Substitutions in a minibinder against a rhodanese-like protein

The target is a rhodanese-like domain-containing protein from Clostridiaceae.

Target sequence: MYKDIDITESIKLIDENKDLIILDVRTEEEYKEDGYIKNAKLIPLGRLLFSIDELDGYEDSPILVYCRRGSRSMQACEILEDNGFTELYNMMGGFSKLVNEGPKELWNK

Starting binder sequence: SKLSPEERARVKKRTPRETALYAEYYPKLTEWIAENIPPDADPDFVGGLYFLLYKIVFNTVKPQDN

Here is the predicted structure of the unmutated complex.
């Protein structure tokens, strides 16, 4: 079961967990053009099932999943849960909300 | 961890089969999107099409439905 967490909780999770996997499920174009959270791993939603072996060994690790607004990342959490991932966080509001309301040092453009 | 070894093994067994079915239809959906969906369409909408394909594959061929 994944948890929906707000931007404030997401920022706290990033700051307090060096071992956090940050998973960006947006398009490559969004990643390159709009910026991304520092240290995020990019796996676009449509490719996630093909690339799930890139997450081997992290099935029980905390994973923060985000997209632009929270919709695709919710869908990614469902795929990951179906595939045995046990500590999933969906970032509500997505990258858009982080850019507008969060600290600029958490992301690159 | 939150899954028993037996539960985790079952998940992995189902995943290879469903992954193969998704891989069969993924390029067909991609081609259809390229031909029919505007290139500036909302990425949420396009992502939703791939998620729907995933749900169809996962729900249609679940072991308990065989």

All structures and effects on binding here are computational judgments of a predicted interface, not measurements.

The first mutant combines D42N, D44H and F58L. Binder D42 forms a salt bridge with target R69, binder D44 with target R69 and R72, and binder F58 rests on target D82. Predicted binding is greatly reduced, and the binder finds no reliable placement. Losing negative charge beside the arginines is a plausible cause, though F58L may contribute.

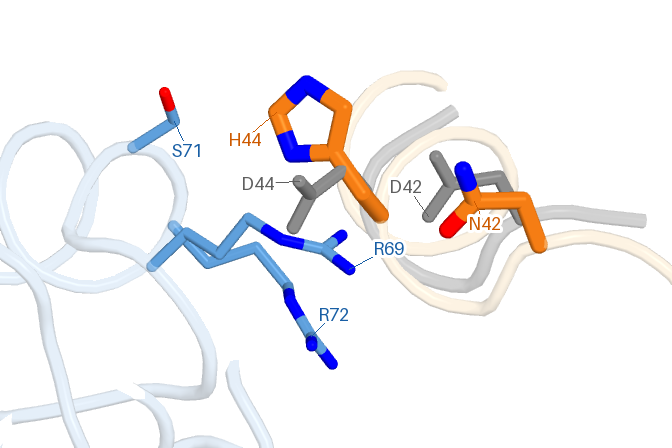
D44H and D42N near target R69, S71 and R72, with old side chains gray, new ones orange and target residues blue. Here and below, any dashes link polar atoms that lie close in one sampled model; the text follows the consensus of the predictions, so the two can differ.

The next mutant carries K2T, Y22I, P43D and F51L. Binder K2 grazes target D60 and T86, while binder Y22 hydrogen-bonds to the backbone of target G46 and lies against L49 and F50. Binder P43 meets target E30, and binder F51 covers target Q75, E78 and I79. The set is predicted to be severely damaging, leaving the docking uncertain. Aromatic surface is lost and an acid may land beside target E30; either could matter.

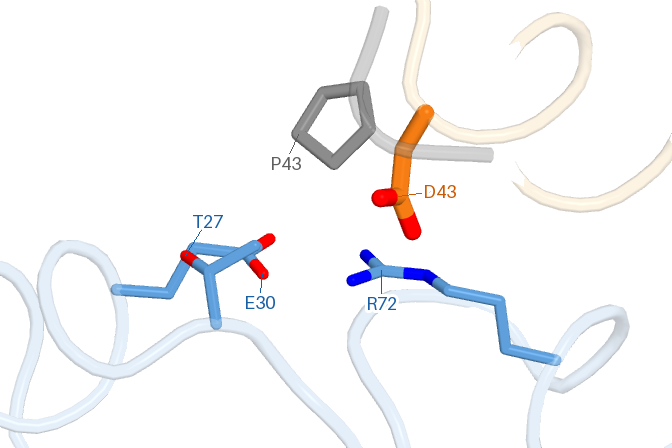
P43D, laid onto the earlier design's pose, with target T27, E30 and R72.

A23K, D44N and F51N alter the binder's light touch on target F50, its salt bridges to target R69 and R72, and its cover over target I79, respectively. Predicted binding falls sharply, with no dependable complex. Asparagine supplies neither aspartate's charge nor phenylalanine's broad nonpolar face, which may explain the loss.

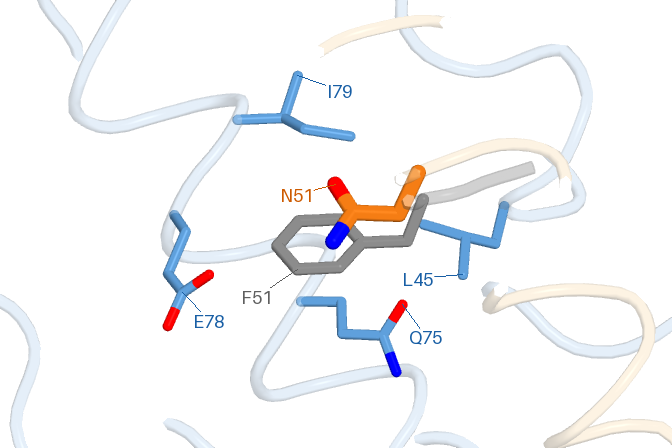
F51N with target L45, Q75, E78 and I79.

D42F, D44S and F51P replace the binder acids paired with target R69 and the ring on target Q75, E78 and I79. This is predicted to be very damaging, and the binding geometry is unresolved. Besides the lost charges, proline probably disrupts the binder's second helix, since it lacks a backbone NH for hydrogen bonding.

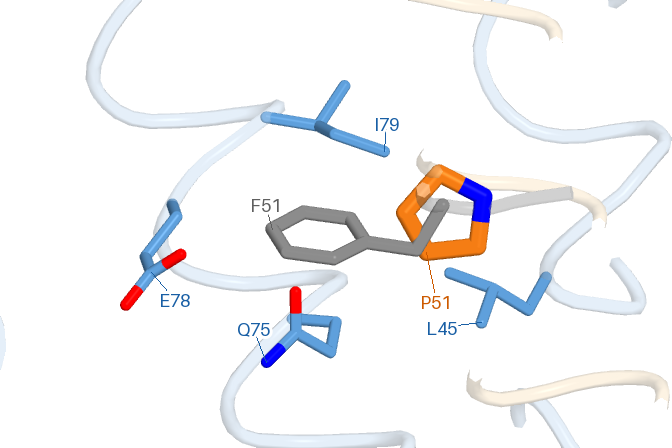
F51P with target L45, Q75, E78 and I79.

G48T and Y54M both lie in that second helix. Binder G48 just reaches target Q75, while binder Y54 sits on target L49 and I79 and hydrogen-bonds to D82. Predicted binding is much reduced, and no placement is trustworthy. Methionine cannot reproduce the hydroxyl's bond, but threonine's contribution cannot be separated from that.

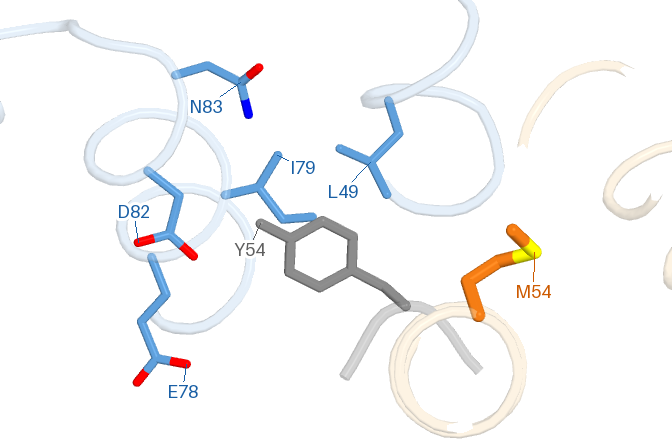
Y54M with target L49, E78, I79, D82 and N83.

P43R and F51H change the binder's contacts with target E30 and with the target patch around I79. The pair is predicted to be highly damaging, without a credible docked structure. Arginine might complement target E30 but could be repelled by nearby R72, and histidine may be too polar for I79.

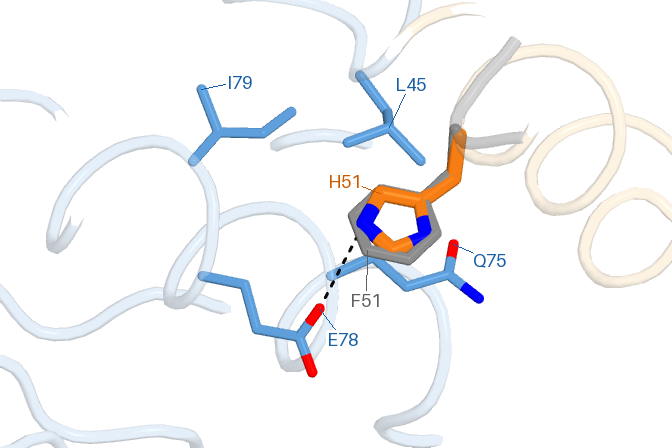
F51H with target L45, Q75, E78 and I79.

Next come R8E, D42L and Y54F. Binder R8 forms a salt bridge with target D60 and a hydrogen bond to the G84 backbone. Binder D42 pairs with target R69, and binder Y54 bonds to target D82. Predicted binding drops steeply. Binder E8 and L42 hold no lasting contacts, while binder F54 lies on target L49, I79 and D82 without a hydrogen bond. With the ring still seated, lost polar interactions are the likelier explanation.

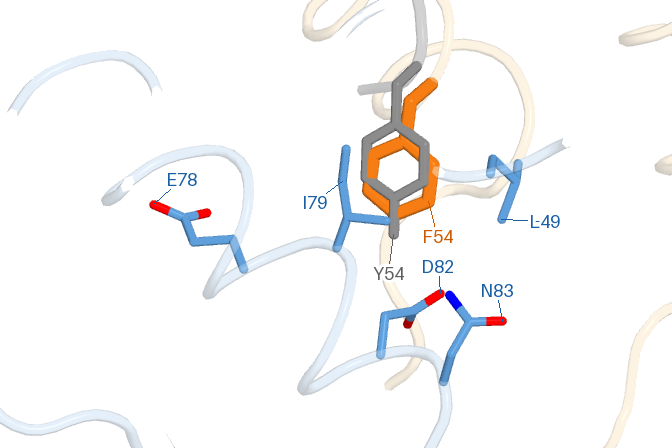
Y54F with target L49, E78, I79, D82 and N83.

Y50W, F51V and Y54F change binder rings lying on target G46, the I79 patch and the L49/I79 pair, respectively. Predicted binding is reduced. Binder W50 still meets target G46, but binder Y26 loses its packing there. Binder V51 touches target L45 and I79, and binder F54 keeps only target L49. The interface survives, apparently with poorer coverage of the target helix bearing Q75 to D82.

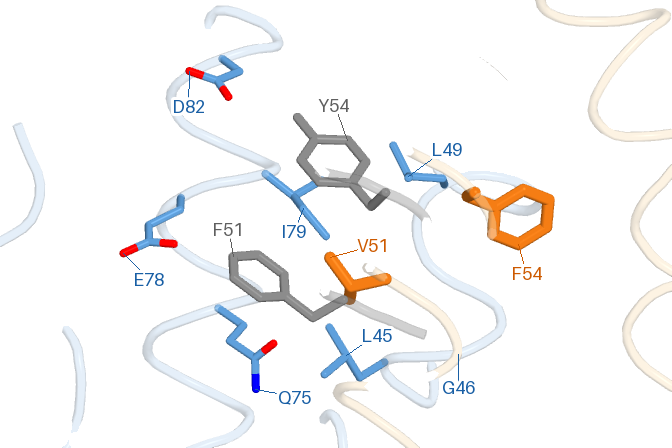
Y54F and F51V with target L45, G46, L49, Q75, E78, I79 and D82.

Another mutant has K2N, P43V and F51E. Binder K2 brushes target D60 and T86, binder P43 meets target E30, and binder F51 covers target Q75, E78 and I79. The combination is predicted to be severely damaging, and the model cannot settle the binder's position. A glutamate next to acidic target E78 and nonpolar I79 is a likely mismatch.

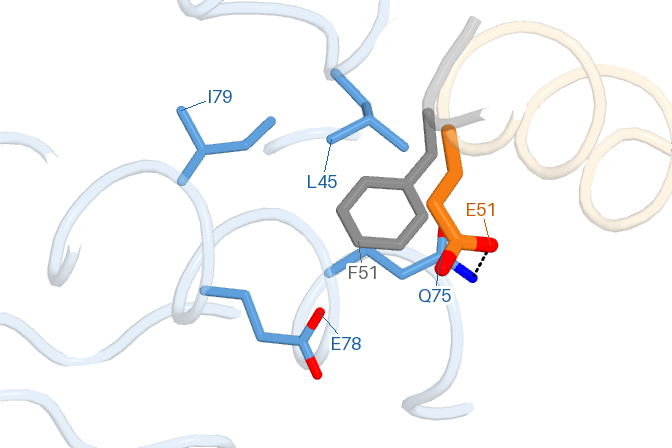
F51E with target L45, Q75, E78 and I79.

V11A, T19I and Y54V follow. Binder V11 rests on target N83, binder T19 has no consistent contact, and binder Y54 spans target L49, I79 and D82. The mutant is predicted to be advantageous and becomes the best design so far. Binder I19 now packs against target L49 and F50. Binder V54 keeps target L49 and I79 but loses the hydrogen bond, and binder A11 only skims the target. Binder K12 reaches target N83, and binder K13 meets target D82, including a bond between backbones. The added hydrophobic packing and these new contacts may outweigh the lost tyrosine.

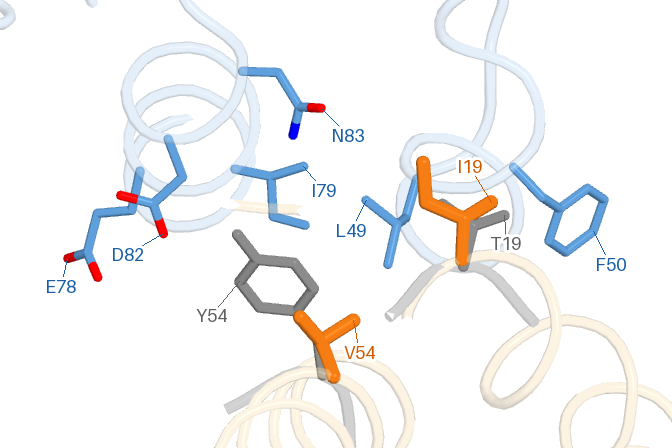
Y54V and T19I with target L49, F50, E78, I79, D82 and N83.

On this new background, Y26H and Y50L replace binder tyrosines that both touch target G46, with Y26 also reaching target R47 and F50. Predicted binding is far lower, and the complex is poorly defined. Glycine leaves the target backbone exposed, and large rings may cover it better than these smaller replacements.

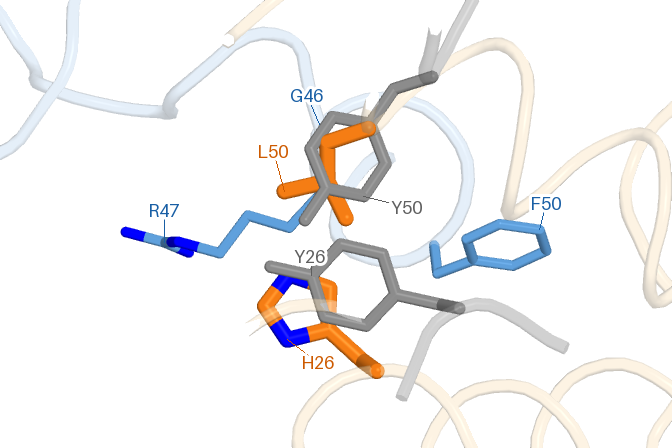
Y26H and Y50L with target G46, R47 and F50.

The following mutant contains K12R, G47A and F51E. Binder K12 rests on target N83, binder G47 grazes target L45, R72 and Q75, and binder F51 covers the target's I79 patch. It is predicted to be very damaging, with no convincing placement. Glutamate again is a suspect, although alanine could also crowd a close approach.

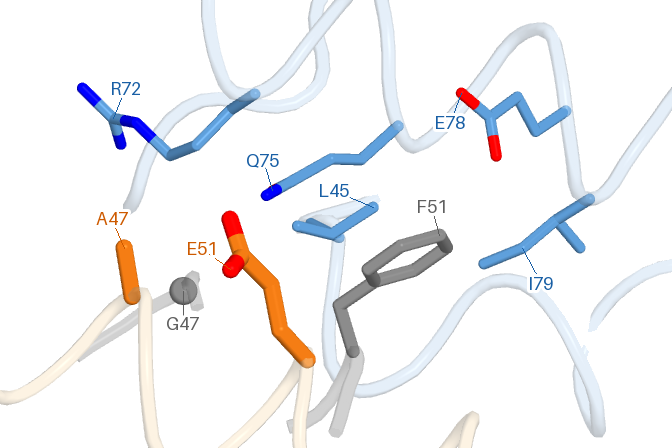
F51E and G47A, laid onto the earlier design's pose, with target L45, R72, Q75, E78 and I79.

E18V and V54Y change a binder glutamate with no stable contact and the valine on target L49 and I79. Predicted binding is greatly improved, making this the best design so far. Binder Y54 packs on target L49, I79 and D82 and hydrogen-bonds to D82 and N83, while binder V18 just brushes target L49. Binder T15 bonds to target N83 and binder L3 meets target G84, as the binder's K12 and K13 contacts disappear. Tyrosine probably suits this boundary between nonpolar and polar surface, though removing the glutamate may also help.

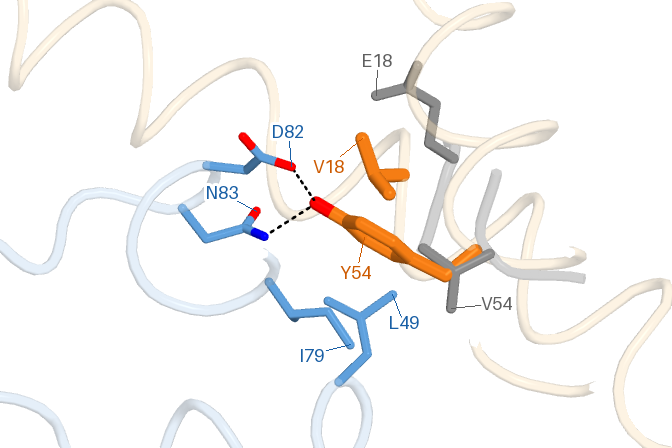
V54Y and E18V with target L49, I79, D82 and N83.

R8H, Y26R and Y54T are made on that design. Binder R8 holds target D60 and G84, binder Y26 lies on target F50, and binder Y54 bonds to target D82 and N83. Predicted binding is sharply reduced. Binder H8 only grazes target G84, and binder R26 trades the F50 packing for a bond to the target G46 backbone. Binder T54 keeps target L49 and I79, which binder V18 joins at L49, but seems too short to bond to D82 or N83. These losses together probably explain the decline.

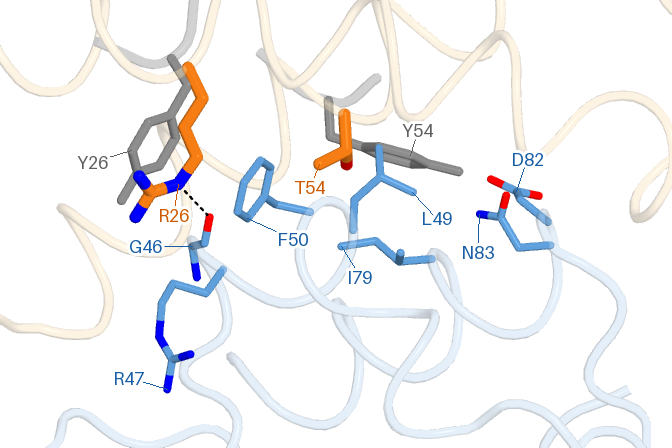
Y54T and Y26R with target G46, R47, L49, F50, I79, D82 and N83.

Y50R, F51L, Y54F and K55E alter the binder's rings on target G46, I79 and L49, plus a lysine now paired with target D82. The set is predicted to be highly damaging, and the docking becomes unreliable. Aromatic cover shrinks and an acid is brought toward an acidic surface, either of which could be responsible.

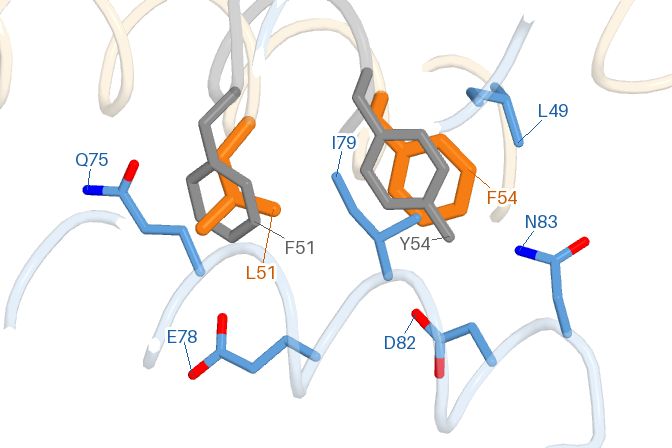
Y54F and F51L with target L49, Q75, E78, I79, D82 and N83.

G48Y and F58Y replace the binder glycine skimming target Q75 and the ring on target D82. They are predicted to be tolerated, with binding essentially unchanged, and are not carried forward. Each tyrosine keeps its predecessor's contact. Binder Y26 gains target G46 and R47, and binder D44 bonds to target S71, without net benefit. Binder position 48 evidently has room for a large side chain.

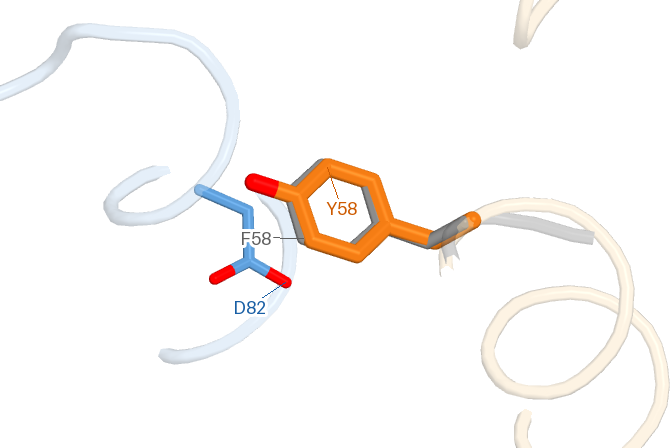
F58Y with target D82.

S1N, A11V, F58Y and T60I come together next. Binder S1 and A11 lightly touch target T86 and G84, respectively, binder F58 lies on target D82, and binder T60 has no persistent contact. Predicted binding is improved, and all four substitutions are kept. Binder V11 packs on target N83, while binder N1, Y58 and I60 behave like their predecessors. Binder T15 stops packing on target N83, and binder K55 loses its salt bridge to target D82. Valine may fill the space better, but the contacts do not clearly explain the gain.

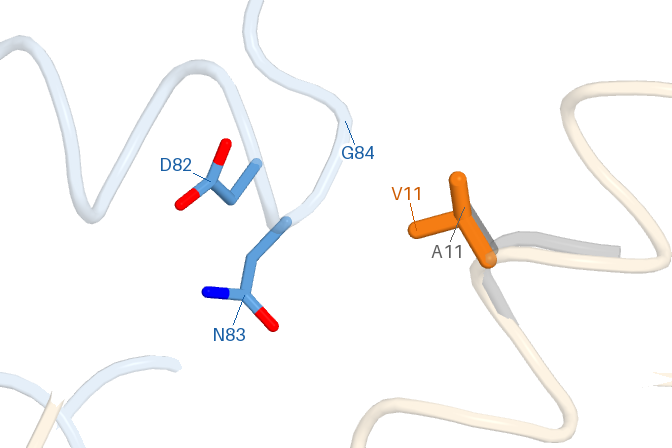
A11V with target D82, N83 and G84.

This mutant is the best overall, with a confidently modelled interface and predicted binding far better than at the start. It differs from the starting binder by S1N, E18V, T19I, F58Y and T60I, since positions 11 and 54 have returned to their original residues.

Final binder sequence: NKLSPEERARVKKRTPRVIALYAEYYPKLTEWIAENIPPDADPDFVGGLYFLLYKIVYNIVKPQDN

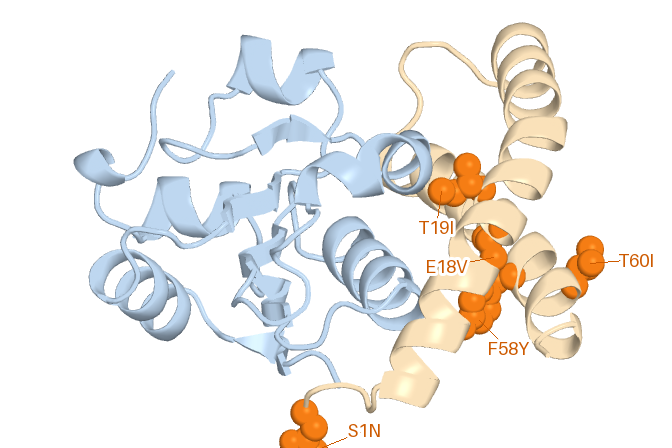
The whole final complex, with the target pale blue, the binder pale orange and side chains that differ from the start as orange spheres.

Because substitutions always come in groups, preferences at single positions are inferences. The predictions favor hydrophobic and aromatic cover over target G46, L49, F50 and I79, supplied by binder I19, Y22, Y26, Y50, F51 and Y54. Every mutant replacing binder F51 has lower predicted binding. At binder position 54, valine can serve, but tyrosine appears best because it also bonds to target D82 and N83. Binder V11, T15 and an aromatic residue at 58 complete that edge.

Around this core, the predictions favor complementary charges: binder R8 for target D60, binder D44 for target R69 and R72, and binder K55 for target E78. They also favor keeping binder P43 against target E30. They disfavor acids facing target E78 or D82, loss of negative charge beside the target's arginines, smaller or polar replacements for the central rings, and proline within the binder's second helix.